# Designing a nanobody against a PadR family regulator

The target is a PadR family transcriptional regulator from Chishuiella sp.

Target sequence: MIDSQLYKGSLQPILLKLLQDNGKMYGYEMTQKIKLISNNQLEIKEGALYPALHKLEAQGIIEVEAEKIDGRIRKYYKLTEFGEKESVNRLQSIVNTLEQLQQLLQPQNI

Starting nanobody, numbered sequentially along the chain: QVQLQESGGGLVQAGGSLRLSCAASGYTAYLYKRGWYRQAPGKEREFVAAIGVSGITNYADSVKGRFTISRDNAKNTVYLQMNSLKPEDTAVYYCAALWVLRRTPDYWGQGTQVTVSS

In silico complex, binder last:
């Protein structure tokens, strides 16, 4: 099980990547997709998920769209126009880090 | 979605040089590693060179010292400068885009023919 401390700094970029790839999503859908992609190693709890979504919404990066589904209100999250650009900036920083880590950690010729 | 278009292929004599270009379009294209692969008739497609978002480069052993990959982010274009060409370099050259940890490309160009005559 991956320690929740390890992924805290990456949660916002992960959510932005999901929305970039999938369009609008609701909260449970995001957690299930993350779990699937991580081979069940990363389970995002509501206590981490919704504060992160709220912060992104407060920054104007995502917006909420409410739909009535089977008599219930379901909140969908999607990138704003500003968020589409800002998500690229935030993702570029983590992609740079991953490339450098891959270079440092990959097997070296001996 | 990323779309890739190669240009610059052609016929050249052994010992000569060519410069391939790969223009990319799409909202997130510059988040991807960019690379070149090649395929000679009857052979498998093989890795040639790649350049990451950070500028880190990698080359196949067969082209080290002869080929140089570079990236112009302002034009969203990647170049492959091919020097000291050999008949063995004859192939269709494909540009590719790869997400940072992927082992196989997510997107491919249409390919451009490079022919090196002896």
């Amino acid at each position: 099980m991956i320690d929740s401390q390890l992924y805290k700094g990456s949660l916002q970029p992960i959510l932005l990547k999901l929305l970039q790839d999938n369009g609008k999503m609701y909260g449970y859908e995001m957690t299930q997709k993350i779990k699937l992609i991580s081979n069940n190693q990363l389970e995002i709890k509501e206590g981490a998920l919704y504060p992160a979504l709220h912060k992104l919404e407060a920054q104007g990066i995502i917006e909420v769209e409410a739909e009535k589904i089977d008599g219930r209100i379901r909140k969908y999250y999607k990138l704003t126009e500003f968020g589409e650009k800002e998500s690229v900036n935030r993702l570029q920083s983590i992609v740079n880090t991953l490339e450098q880590l891959q270079q440092l950690l990959q097997p070296q010729n001996i | 979605q990323v779309q890739l278009q190669e240009s610059g292929g052609g016929l050249v004599q052994a010992g000569g040089s060519l410069r391939l270009s790969c223009a990319a379009s799409g909202y997130t294209a510059y988040l991807y590693k960019r690379g070149w692969y090649r395929q000679a008739p009857g052979k498998e497609r093989e890795f040639v060179a790649a350049i990451g978002v950070s500028g880190i480069t990698n080359y196949a052993d067969s082209v080290k010292g002869r080929f140089t990959i570079s990236r112009d982010n302002a034009k969203n274009t990647v170049y492959l400068q091919m020097n000291s060409l050999k008949p063995e370099d004859t192939a269709v050259y494909y540009c590719a885009a790869l997400w940072v940890l992927r082992r196989t490309p997510d997107y491919w160009g249409q390919g451009t023919q490079v022919t090196v005559s002896s």

All structures and binding effects described here are computed predictions, and none has been measured.

1. What does L31I in the binder's CDR1 do? Result: Predicted affinity falls, so the starting design remains the incumbent, the best design so far. Neither version can be placed reliably on the target, leaving no contacts to explain the difference.

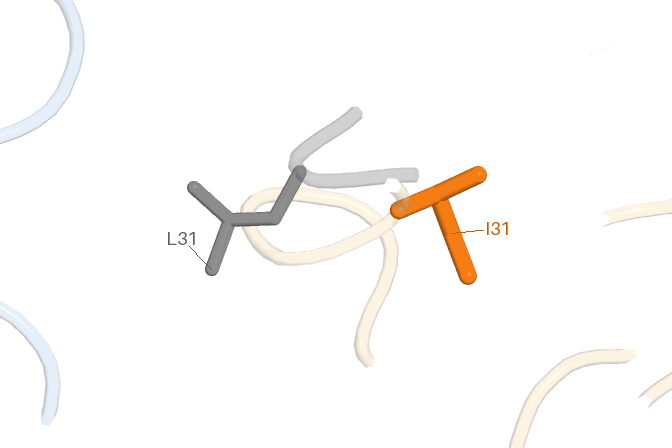
L31I, with the old binder laid onto the new pose: the old side chain is gray, the new one orange, and no target residue (blue in other close-ups) is near enough to draw. These views use one predicted model apiece and draw its polar contacts as dashes; some don't hold up in repeat predictions, and the text doesn't count them.

2. How does S54I in CDR2 fare? Result: It is predicted to be advantageous and joins the incumbent. The previously unplaced binder now has a defined position, with Ile54 against target Asn96, Glu99 and Gln100 and its backbone hydrogen-bonded to Glu99. A larger nonpolar side chain probably covers the carbon portions of these polar residues better than serine can.

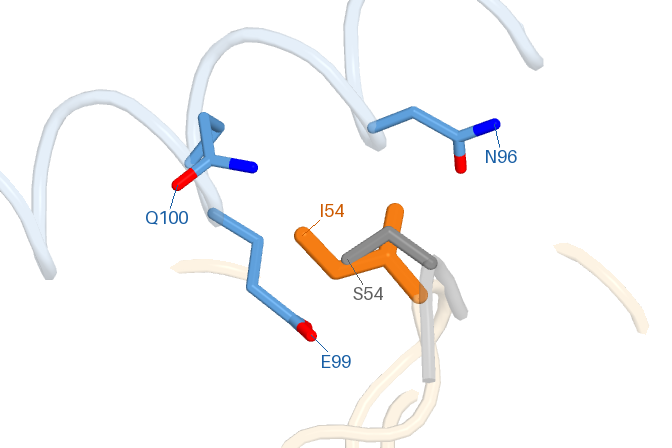
S54I beside target Asn96, Glu99 and Gln100.

3. What follows from T28M in CDR1? Result: The mutation is predicted to be tolerated without gain, and Thr28 stays. Both side chains rest against target Gln20, so methionine's extra length appears to add little.

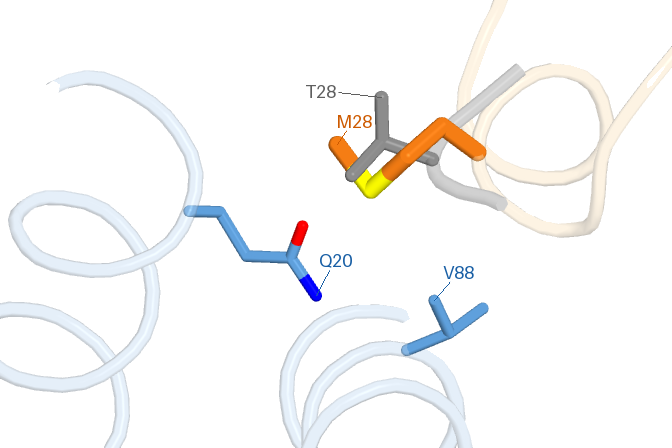
T28M with target Gln20 and Val88.

4. What if Y27W in CDR1 is paired with V100L in CDR3? Result: The pair is computed to be unfavorable and is dropped. Binder Tyr27 touches target Gln20, Glu84 and Val88, whereas Trp27 touches Lys85 and Val88. Binder Val100 meets target Val95, Leu98 and Glu99, but Leu100 retains only Leu98. Although binder Leu31 picks up Val95, either enlarged side chain may fit less well.

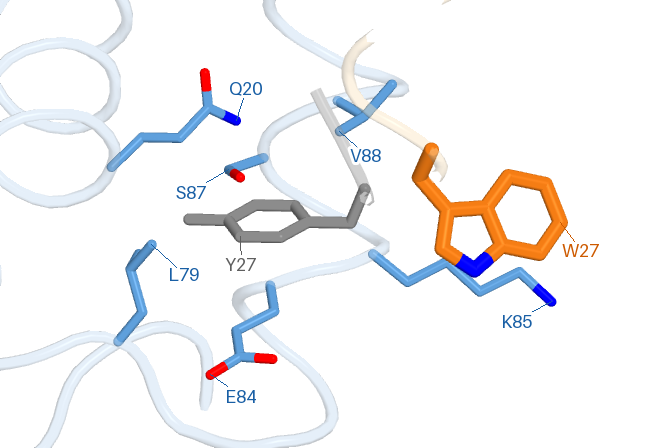
Y27W among target Gln20, Glu84, Lys85 and Val88.

5. How do G52D and I56W act together in CDR2? Result: Predicted affinity falls sharply, and the incumbent stands. Before, binder Gly52 grazes target Glu99 and binder Ile56 lies against Glu99 and Gln103; afterward, no reliable binding position emerges. Aspartate near a glutamate could cause charge repulsion, but this variant does not separate the two mutations.

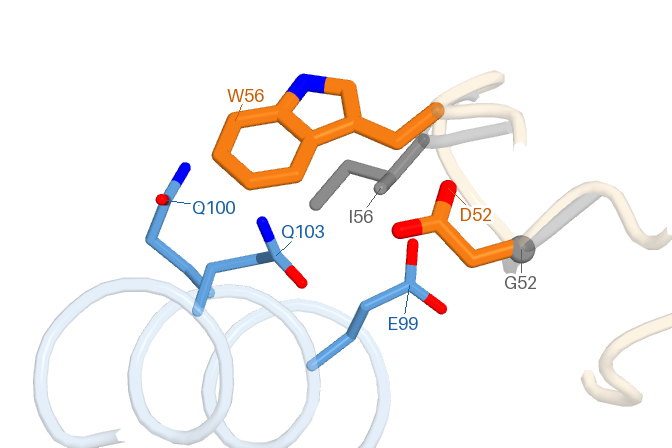
G52D and I56W laid onto the earlier design's pose, with target Glu99, Gln100 and Gln103.

6. What is the effect of T28N in CDR1? Result: Predicted affinity rises, and Asn28 is carried forward. It keeps threonine's contact with target Gln20 and adds a hydrogen bond, plausibly because two amides offer matching donors and acceptors. Elsewhere, binder Gln1 gains a hydrogen bond to the backbone of target Asp21, and binder Tyr30 reaches target Val88.

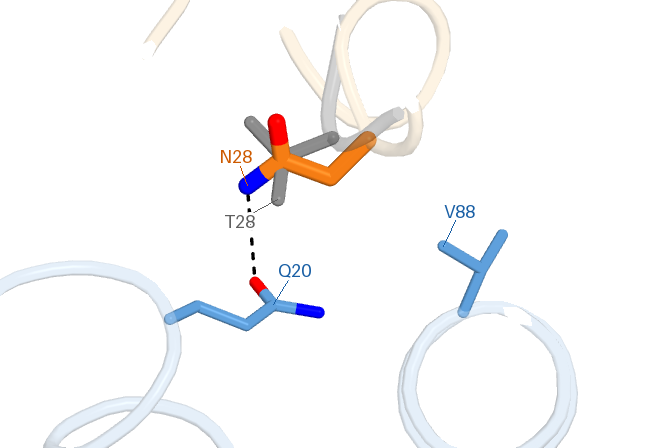
T28N near target Gln20 and Val88.

7. What happens with Y30K in CDR1 plus I56F in CDR2? Result: This variant is computed to be favorable and becomes the incumbent. Binder Lys30 touches target Val88, as tyrosine did. Binder Ile56 contacts only target Gln103 at this stage, while Phe56 spans Glu99, Gln100 and Gln103. The ring's broader coverage may help, though neither mutation can be credited alone.

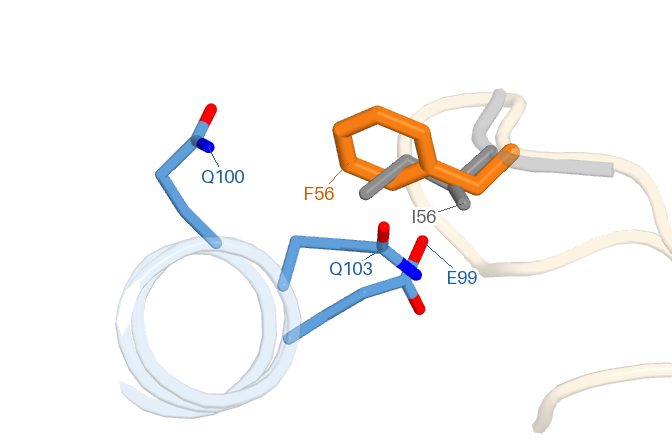
I56F beside target Glu99, Gln100 and Gln103.

8. How does K33N in CDR1 fare alongside V100W in CDR3? Result: The combination is predicted to be severely damaging and is discarded. In the incumbent, Lys33 brushes target Glu99 and Gln102, and Val100 sits against target Val95, Leu98 and Glu99. The variant cannot be placed with confidence. Crowding by tryptophan, loss of a positive charge near Glu99, or both could be responsible.

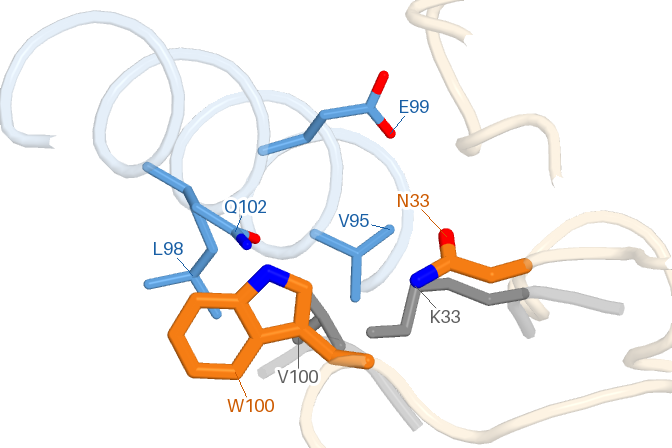
K33N and V100W with target Val95, Leu98, Glu99 and Gln102.

9. What about K30G in CDR1 with V100F in CDR3? Result: Predicted affinity falls, and neither is kept. Binder Gly30 gives up lysine's contact with target Val88 and only skims Gln92. Binder Phe100 keeps target Leu98 and Glu99 but loses Val95. New hydrogen bonds, from binder Tyr32 to target Lys17 and from the backbones of binder Gly55 and Phe56 to target Glu99, apparently do not repay the lost packing.

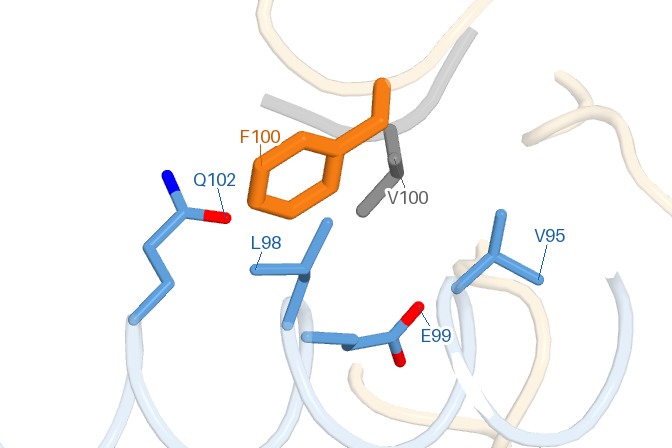
V100F with target Val95, Leu98, Glu99 and Gln102.

10. What do the CDR2 reversions I54S and F56I do? Result: They are computed to be unfavorable, so Ile54 and Phe56 remain. Binder Ser54 keeps the backbone hydrogen bond to target Glu99 and adds another, but loses the packing against Asn96, Glu99 and Gln100. Binder Ile56 retains only target Gln103. Surface coverage seems to matter more here than an extra polar bond.

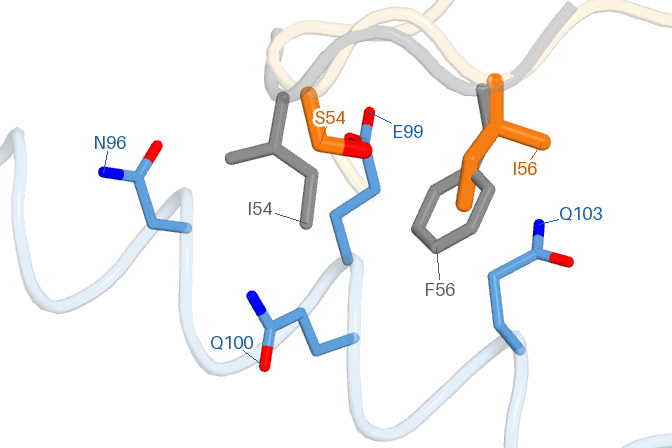
I54S and F56I beside target Asn96, Glu99, Gln100 and Gln103.

11. How does the CDR1 reversion N28T compare? Result: It is predicted to be damaging, and Asn28 stays. Threonine still touches target Gln20 but makes no hydrogen bond to it, supporting that bond as the source of asparagine's advantage.

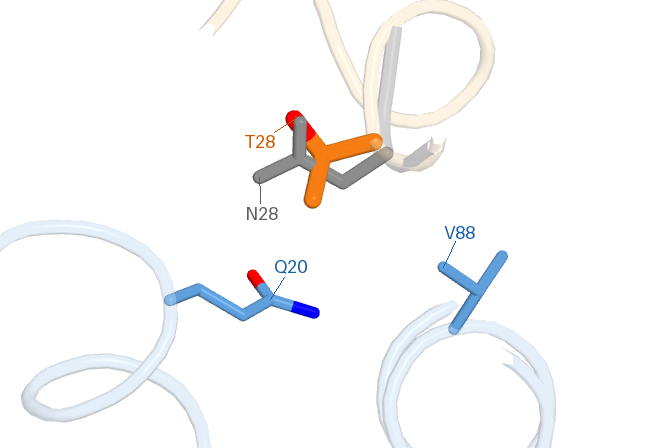
N28T near target Gln20 and Val88.

12. What does F56W change in CDR2? Result: Predicted affinity holds about level, and the incumbent keeps Phe56. Tryptophan preserves contact with target Glu99 and Gln103 but not Gln100, so either ring seems to serve. This hints that G52D was the greater problem in variant 5, although the surrounding sequence differs.

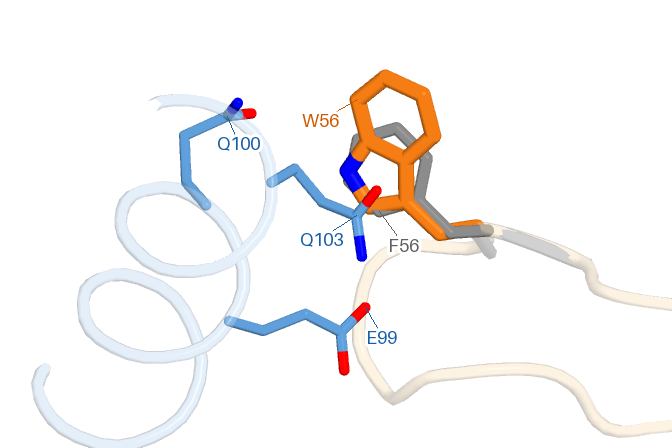
F56W with target Glu99, Gln100 and Gln103.

13. What comes of L101M in CDR3? Result: The swap is computed to be neutral and is not adopted. Leucine and methionine, nonpolar and similar in size, both lean on target Gln102.

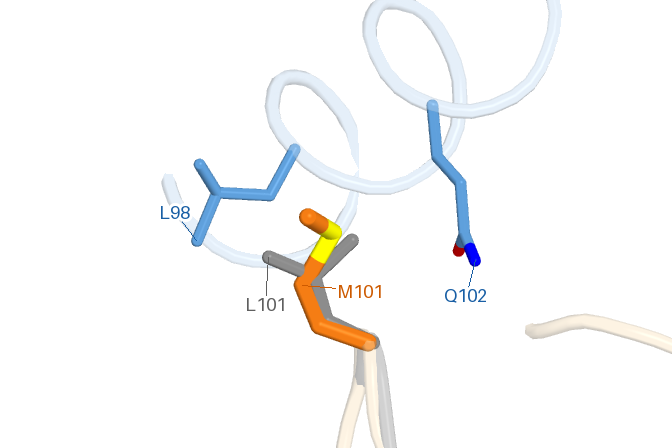
L101M beside target Leu98 and Gln102.

14. How does Y27M in CDR1 perform? Result: Predicted affinity falls steeply, leaving Tyr27 in place. Methionine keeps target Glu84 and Val88 but trades Gln20 for Lys85, and binder Asn28 also loses its packing against Gln20. The tyrosine ring may hold this part of the loop against that glutamine, which Trp27 also failed to touch.

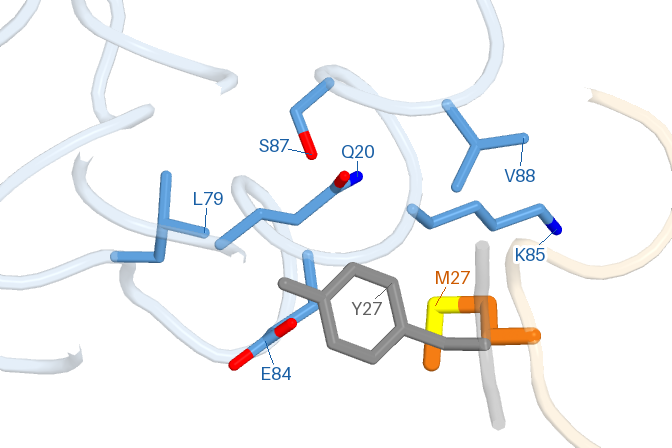
Y27M among target Gln20, Glu84, Lys85 and Val88.

15. What is the effect of I54L in CDR2? Result: It is predicted to be tolerated, with no clear gain, so Ile54 remains. Leucine reproduces the contacts with target Asn96, Glu99 and Gln100, including the backbone hydrogen bond. Nonpolar bulk seems to count for more than the exact branching.

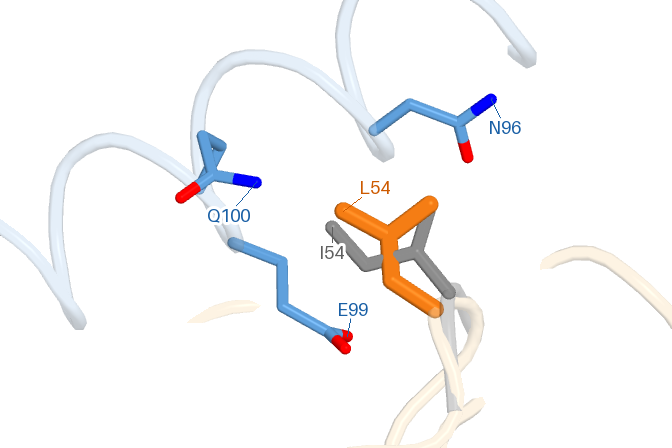
I54L beside target Asn96, Glu99 and Gln100.

16. What happens with N28H in CDR1? Result: It is computed to be strongly unfavorable and is set aside. Histidine still touches target Gln20 and adds contacts with Glu84 and Val88, plus hydrogen bonds to Ser87 and the Glu84 backbone. However, the hydrogen bond to Gln20 disappears, and binder Tyr27 leaves target Gln20 and Val88 for Lys85. The new ring probably gains its contacts by displacing an important neighbor.

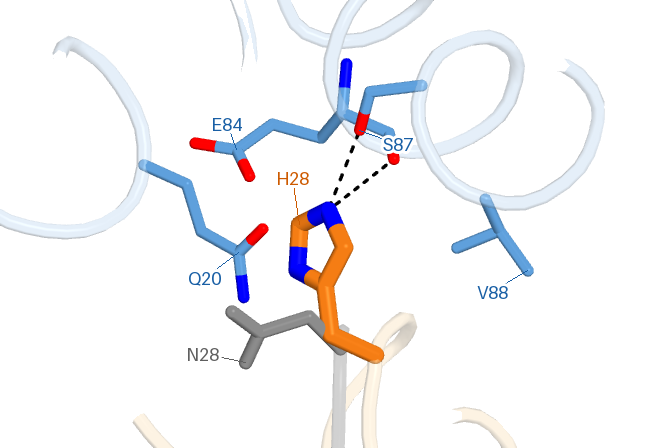
N28H with target Gln20, Glu84, Ser87 and Val88.

17. What does Y32L in CDR1 do? Result: The mutation is predicted to be highly damaging, and Tyr32 is retained. Tyrosine only grazes target Lys17 and Asp21, and leucine makes no consistent contact. Packing is also lost between binder Tyr27, Asn28 and Trp99 and target Glu84, Gln20 and Val95, respectively. Tyr32 may therefore support the surrounding loops.

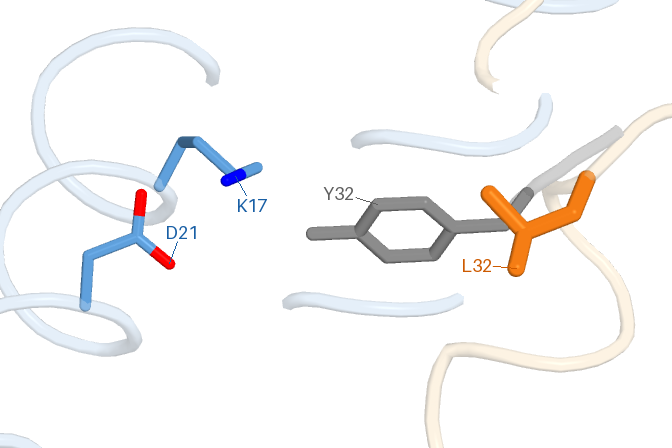
Y32L near target Lys17 and Asp21.

The best design overall is variant 7, carrying T28N, Y30K, S54I and I56F. Its predicted binding is far better than that of the starting nanobody, with moderate confidence in the modelled interface.

Final sequence: QVQLQESGGGLVQAGGSLRLSCAASGYNAKLYKRGWYRQAPGKEREFVAAIGVIGFTNYADSVKGRFTISRDNAKNTVYLQMNSLKPEDTAVYYCAALWVLRRTPDYWGQGTQVTVSS

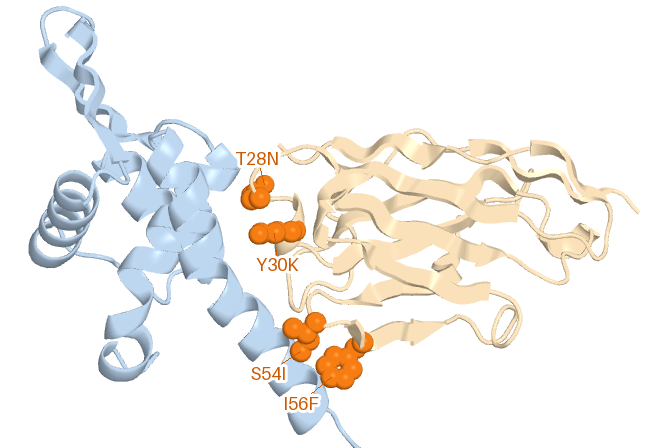
The final complex, with the target pale blue, the binder pale orange and the side chains that differ from the start as orange spheres.

The predictions favor a binder that covers the target's helical surface from Glu84 to Gln103 while also holding Gln20. In CDR1, they favor tyrosine at 27, a small hydrogen-bonding amide at 28 and tyrosine at 32, with Lys30 and Leu31 lying against target Val88. In CDR2, Val53 meets target Val95 and Glu99, while isoleucine or leucine at 54 and, less certainly, an aromatic ring at 56 suit the polar patch around Glu99. In CDR3, Trp99 bridges target Lys17 and Val95, compact Val100 fits against target Val95, Leu98 and Glu99, and position 101 accepts leucine or methionine.

The predictions disfavor methionine at binder position 27, histidine at 28, leucine at 32 and serine at 54. Aspartate at 52 and larger side chains at 100 also look risky, though they appear only alongside other mutations. Added hydrogen bonds are not expected to help when they come at the cost of established packing.